Minibinder Design Against a BON Domain-Containing Protein: Questions and Answers

Target, a BON domain-containing protein from an Armatimonadota bacterium: MGGGPVTVQDEVLAAMVRNAIARDKRISGLAIAVRVAHGEVMLKGVVDDEGQLELARLVAGGVHGVRSVNTDELRIRGDGEADDPDSGEDAQ
Starting binder, a 91-residue minibinder: SLEEYLKFLTKEDLEFIISILENIPEDDPRIIRLAAQYVANLIAERSGGPPPSGISSEELRRRLIKILKDKELRKEFKRHVEKQLKELEAQ

A model of the two together, with the target as the first chain:
């Protein structure tokens, strides 16, 4: 159901995801940047372990209206587990 | 009243509004205005025009901004949204 402007909804979603992360004490101390386009969330930053990465994905994905969560730019401090997932064809 | 507009909204709309009420910070005026704009537009779309109670779109948005800035008003409004959602689910 598409009734409102897509860019307004994406900005609302981004704010909601940021706040959901800020409320979860296990990940709120991490500097995780949030961007949303077309309901797709991209998380960027550094987490301390794979559990925090999964928790950030779950928290972001639990916000109503989020279509998908991309964690390709989340890195694990020290030894990232960012295998080569490809989230976009035309990125830079 | 603002609660009258909830009857025009779908289950999905109401769920998104609950998510807004739970997740938008109370101290970010830009995001609050965007969220209020979104909800006001949604109500206008579902009602097919001006709100039935005679409230203009500008007034509706202003009331939504006031609610989003205030923890107690959010809590009260959330209760009304949840009540309407439960009524739809009981149908």
């Amino acid at each position: 159901m598409g009734g409102g402007p897509v860019t307004v909804q994406d900005e609302v979603l981004a704010a909601m995801v940021r706040n959901a992360i800020a409320r979860d004490k296990r990940i709120s101390g991490l500097a995780i940047a949030v961007r949303v386009a077309h309901g797709e969330v991209m998380l960027k930053g550094v987490v301390d372990d794979e559990g925090q990465l999964e928790l950030a994905r779950l928290v972001a994905g639990g916000v109503h209206g989020v279509r998908s969560v991309n964690t390709d730019e989340l890195r694990i401090r020290g030894d990232g587990e960012a295998d080569d997932p490809d989230s976009g064809e035309d990125a830079q | 009243s603002l609660e009258e507009y909830l009857k025009f909204l779908t289950k999905e709309d109401l769920e998104f509004i609950i998510s807004i009420l739970e997740n938008i910070p109370e101290d970010d005026p830009r995001i609050i205005r965007l969220a209020a704009q979104y909800v006001a537009n949604l109500i206008a779309e579902r009602s097919g025009g001006p709100p039935p109670s005679g409230i203009s779109s500008e007034e509706l948005r202003r009331r939504l901004i006031k609610i989003l800035k205030d923890k107690e008003l959010r809590k009260e409004f959330k209760r009304h949204v949840e009540k309407q959602l439960k009524e739809l689910e009981a149908q």

The site on the target is mostly one helical face, formed by V8, Q9, E11, V12, L13, A15, M16, N19, A20 and R23, with a loop beside it contributing V63, H64 and G65. Much of it is greasy, but it has charged and polar spots. The starting binder meets it with its helix 2, its helix 3 and the loop between them. Both the structures and the verdicts on each mutant are a model's computations, not laboratory measurements. Each mutant is compared with the incumbent, the best design so far.

What happens when S19, on the binder's helix 2, becomes the greasy, branched valine, S19V? A predicted loss, so the starting design remains the incumbent. S19 rests against the target's H64, while V19 has no position the model is sure of. Perhaps a small polar side chain suits the neighborhood of this histidine better than a greasy one.

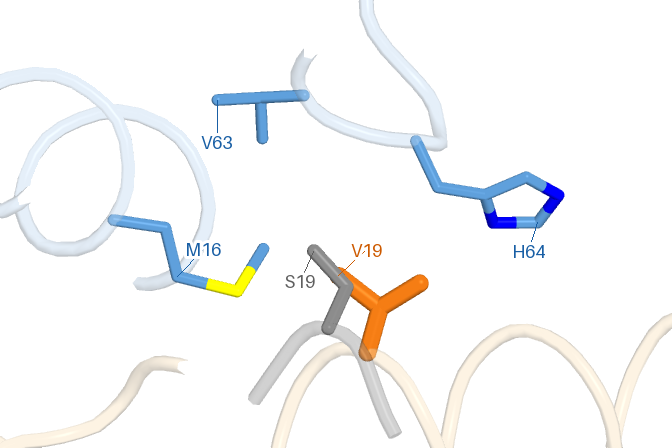
S19V, with the old side chain in gray, the new one in orange and the target's M16, V63 and H64 in blue. Here and below, any dashes link polar atoms that lie close in one sampled model; a bond that most other predictions lack is treated as absent in the text.

What does I24V do, trimming a greasy side chain in the loop after helix 2? Predicted binding shows no real change, and the incumbent stays. Both I24 and V24 lie against the target's M16, so the smaller side chain seems to do the same job. The binder's S19 also picks up contact with M16 and a side-chain hydrogen bond to the backbone of H64, yet these additions bring no clear predicted benefit.

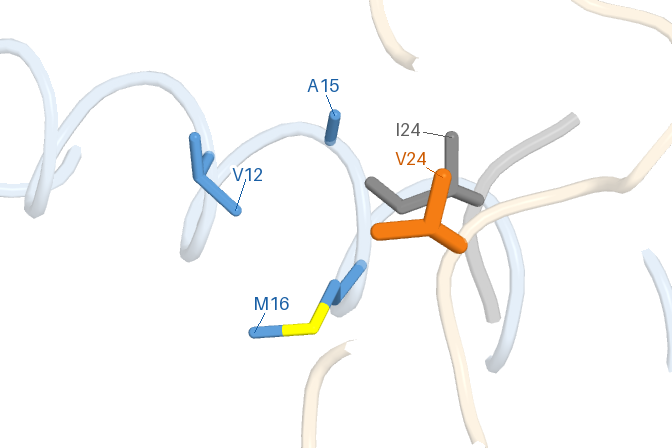
I24V, with the target's V12, A15 and M16.

At the end of helix 2, what follows from replacing a polar asparagine with a greasy leucine, N23L? A predicted gain, and this mutant becomes the incumbent. N23 touches the target's M16 and makes a backbone hydrogen bond to N19. L23 keeps M16 and adds V63, although the bond to N19 is absent from this model, as are F16's contact with V12 and P25's with N19. The likely reason is that leucine's greasy surface suits M16 and V63 better than asparagine does.

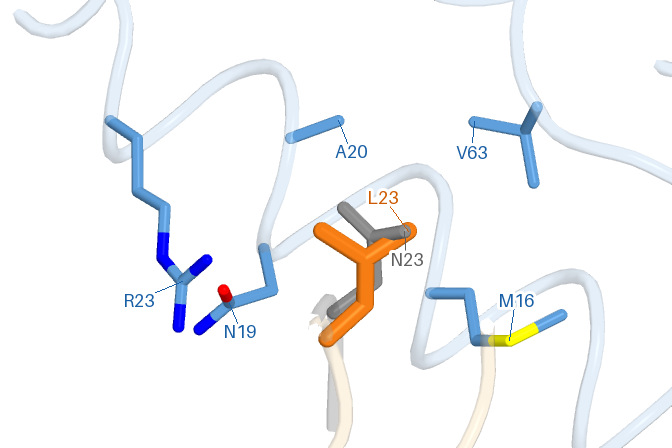
N23L, with the target's M16, N19, A20, R23 and V63.

How does the incumbent respond to E15K, which reverses a charge on helix 2? With another predicted gain, so K15 is carried forward. Glutamate and lysine both lie against the target's H64, so the contacts alone do not explain the result. The switch from negative to positive charge is the plainest difference, and may be what helps.

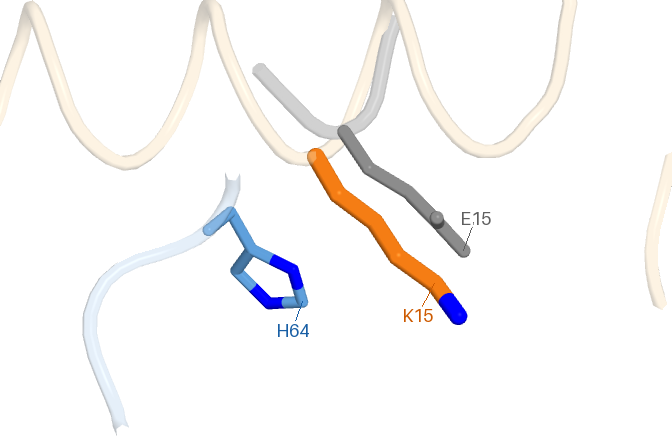
E15K, with the target's H64.

What if I24V returns, now joined by a change on helix 3, I24V + N41H? The pair gives a predicted gain and becomes the incumbent. V24 still touches the target's M16, and residue 41 has no steady target contact before or after. Elsewhere, the binder's Y38 gains a hydrogen bond to Q9, which may contribute. I24V makes no real difference in the starting design, but N41H is never tested alone, so the credit cannot be assigned.

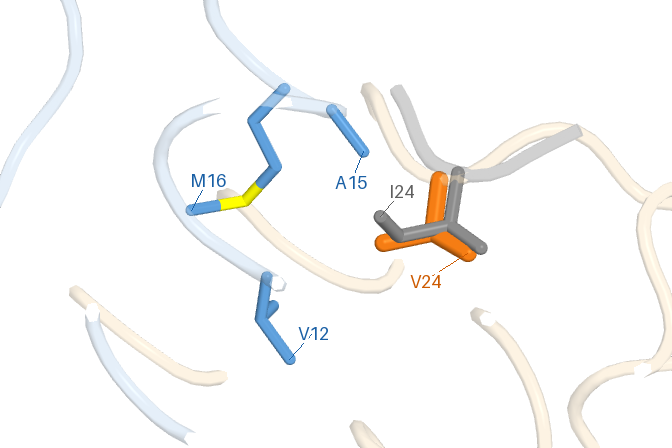
I24V from the double mutant, with the target's V12, A15 and M16.

Can a substitution on helix 5, V81T, matter to the interface? Yes: it brings a large predicted loss, and the incumbent stands. Neither V81 nor T81 steadily touches the target, and the only listed change is that the binder's F16 loses G65. That hardly explains so large a drop. One possibility is that the more polar threonine disturbs the binder's own packing.

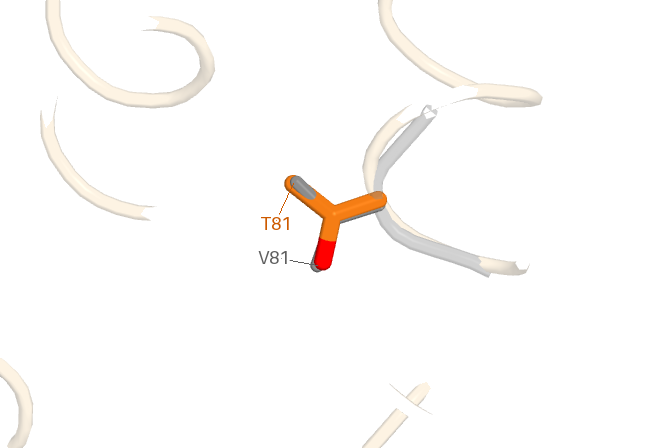
V81T, with the old binder laid onto the new pose; no target residue is close enough to be drawn.

On helix 3, what does the larger, aromatic side chain of I31F do? It causes a large predicted loss and is dropped. I31 touches the target's A15; F31 reaches both A15 and M16, and Y38 gains V8 and V12. In exchange, S19 and V24 both lose M16, and R30 loses its salt bridge with E11. The extra bulk probably shifts the neighbors out of better positions.

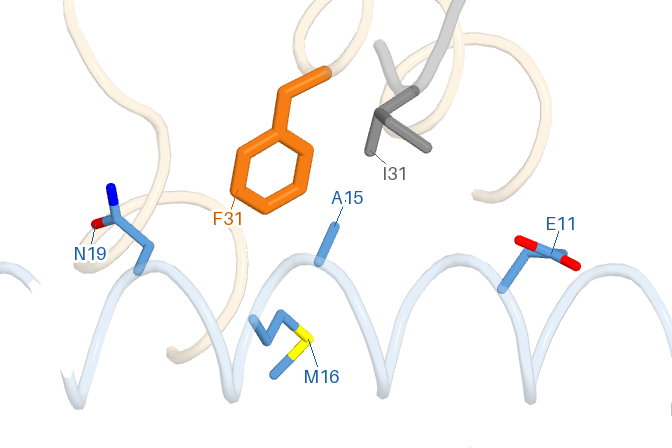
I31F, with the target's E11, A15, M16 and N19.

What happens when lysine is cut short on helix 2 while a negative charge enters helix 3, K15A + A35D? A large predicted loss, leaving the incumbent in place. K15 rests against the target's H64 and A35 against V12, but neither replacement has a dependable position. A charged aspartate is a poor match for greasy V12, though the pair cannot show how much each substitution costs.

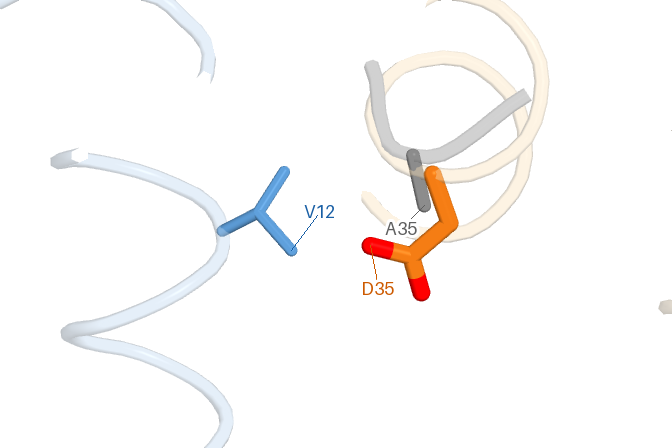
A35D from the double mutant, laid onto the earlier design's pose, with the target's V12.

What does E22Y do on helix 2, exchanging a negative charge for a large aromatic ring? It produces a large predicted loss, and E22 stays. The contact at stake is a hydrogen bond from the binder's backbone at position 22 to the target's R23, and the model finds no reliable placement for Y22. The bulky ring may disturb the local fit, even though the bond does not use the side chain.

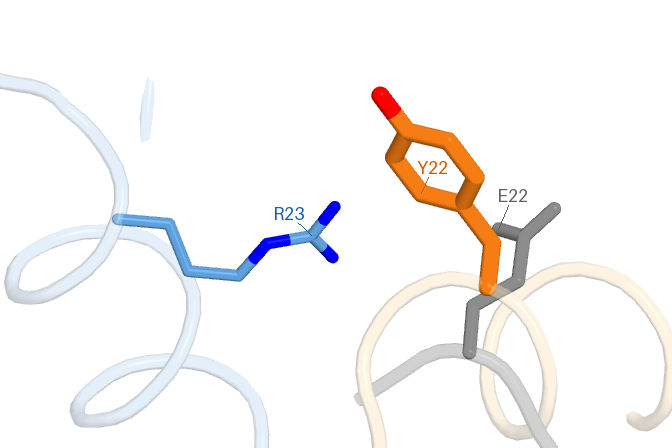
E22Y, with the target's R23.

Would a long, positively charged side chain serve in place of leucine, L23R? The prediction is a large loss, so the incumbent keeps L23. That leucine packs against the target's M16, A20, R23 and V63, and its backbone hydrogen-bonds to N19. The new arginine holds only M16 and V63. Placing a positive charge close to the target's own R23, in a largely greasy pocket, is a plausible cause.

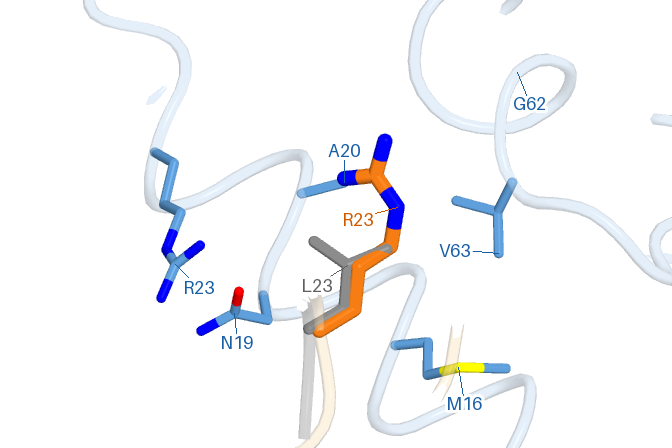
L23R, with the target's M16, N19, A20, R23, G62 and V63.

If lysine 15 is replaced by a short, uncharged threonine, K15T, what follows? A predicted loss, and K15 remains. Threonine still touches the target's H64, while the binder's F16 lets go of G65. Since contact with H64 survives, the missing positive charge may be what counts, in keeping with the earlier gain from E15K.

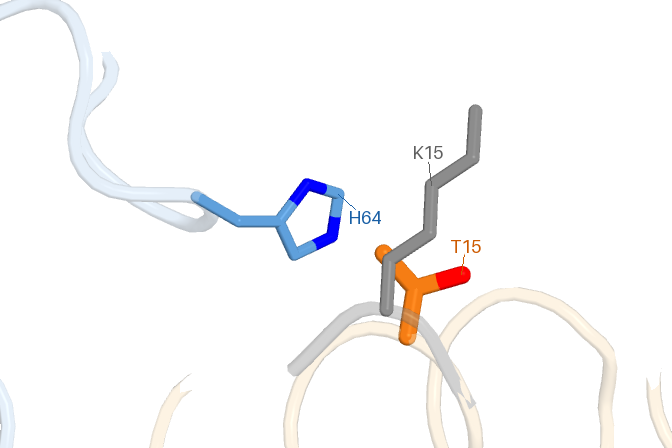
K15T, with the target's H64.

How does helix 3 fare when two greasy residues turn polar together, I31N + L34H? Badly: the predicted loss is large, and the incumbent is unchanged. I31 covers the target's A15, and L34 covers V8 and E11, but neither polar replacement settles reliably. Polar side chains probably cover these greasy surfaces less well, though the two effects cannot be separated.

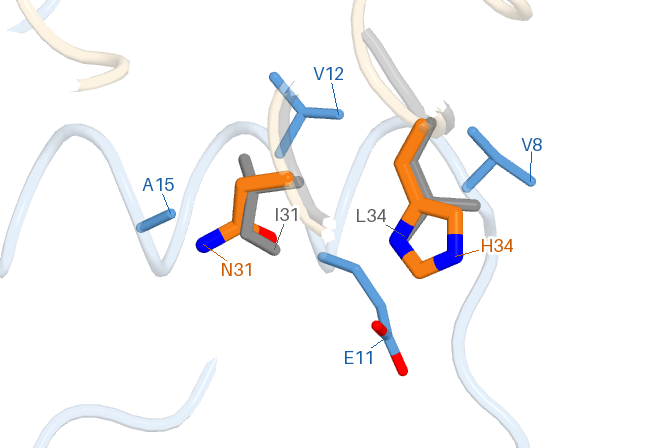
I31N + L34H, laid onto the earlier design's pose, with the target's V8, E11, V12 and A15.

What does stripping a greasy side chain down to almost nothing do on helix 2, as in I20A? It gives a predicted gain, and A20 joins the incumbent. I20 packs against the target's V12 and M16, while A20 only grazes M16, and F16 loses G65. Meanwhile S19 gains contact with H64 and a side-chain hydrogen bond to its backbone. The smaller residue may leave its neighbor room to settle.

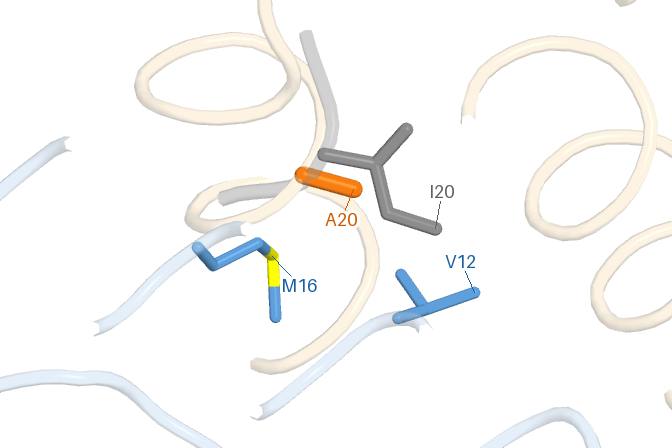
I20A, with the target's V12 and M16.

Does adding a negative charge on helix 4, S57E, change anything? No real change is predicted, so the incumbent is kept. Neither S57 nor E57 has a steady contact with the target, which fits a position away from the interface.

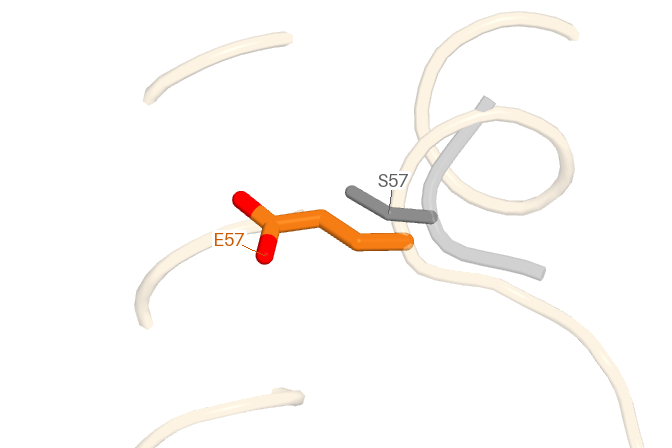
S57E; no target residue is close enough to be drawn.

What if the small alanine on helix 2 becomes a charged aspartate, A20D? The result is a large predicted loss, and A20 stays. The slight touch on the target's M16 gives way to a side chain with no trustworthy position. A negative charge probably sits poorly beside greasy M16.

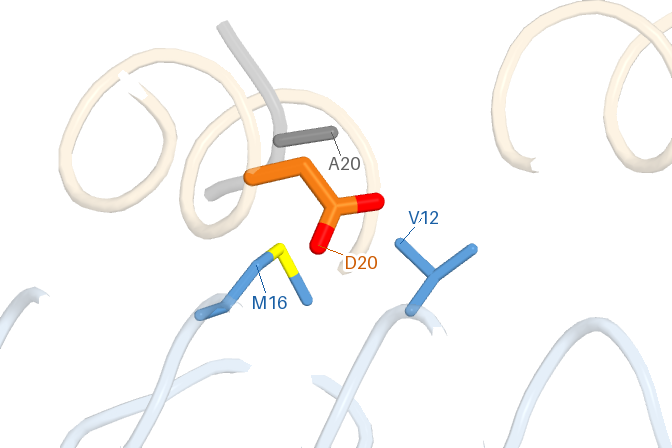
A20D, laid onto the earlier design's pose, with the target's V12 and M16.

And if that alanine instead grows into a greasy valine, A20V? Again a large predicted loss, with the incumbent retained. V20 packs more firmly against the target's M16, but F16 loses L13, and S19 loses both M16 and its hydrogen bond to the backbone of H64. Added bulk here seems to cost the neighbors more than it earns.

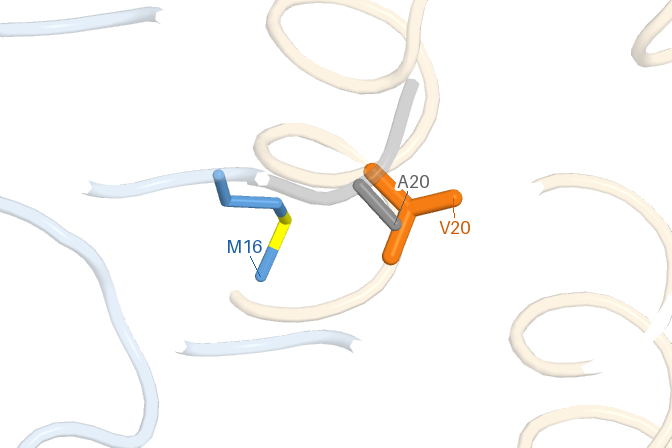
A20V, with the target's M16.

The best design overall is therefore the I20A mutant, which carries E15K, I20A, N23L, I24V and N41H and shows a large predicted gain over the start.

Final binder: SLEEYLKFLTKEDLKFIISALELVPEDDPRIIRLAAQYVAHLIAERSGGPPPSGISSEELRRRLIKILKDKELRKEFKRHVEKQLKELEAQ

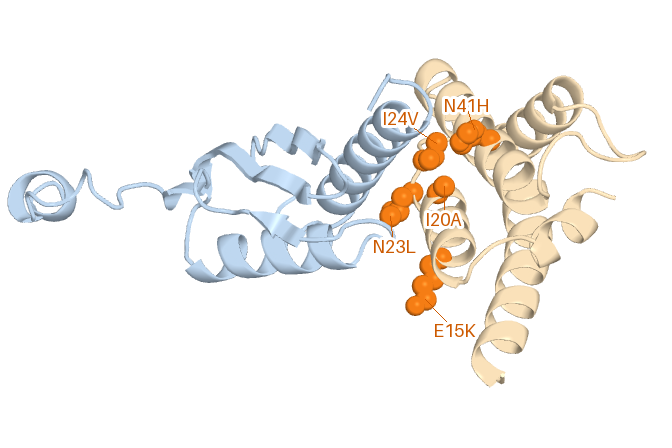
The whole final complex, target in pale blue and binder in pale orange, with the side chains that differ from the start as orange spheres.

What, then, does this target want from a binder? The predictions favor a greasy leucine at position 23, set among M16, A20, R23 and V63, where asparagine and arginine both do worse. At position 15, beside H64, they favor lysine over glutamate or threonine. Position 20 wants to stay small: isoleucine, valine and aspartate all trail alanine, which seems to leave S19 free to engage H64. S19 itself is best kept small and polar, though only valine is tried there, and in the starting design. On helix 3, I31 should stay greasy without growing to phenylalanine. Keeping L34 and A35 also looks wise, but their replacements are tested only alongside other substitutions. E22 is better left alone than made aromatic, while position 24 accepts isoleucine or valine. The benefit of H41 remains unproven.

Two wider lessons follow. Counting contacts can mislead: F31 and V20 each gain target contact themselves, yet both mutants are predicted to be much worse because their neighbors lose out. And distance from the target does not make a residue safe to change, as V81T shows. The predictions favor greasy side chains of the right size against the helix, a positive charge near H64, and no added bulk or charge where the fit is close.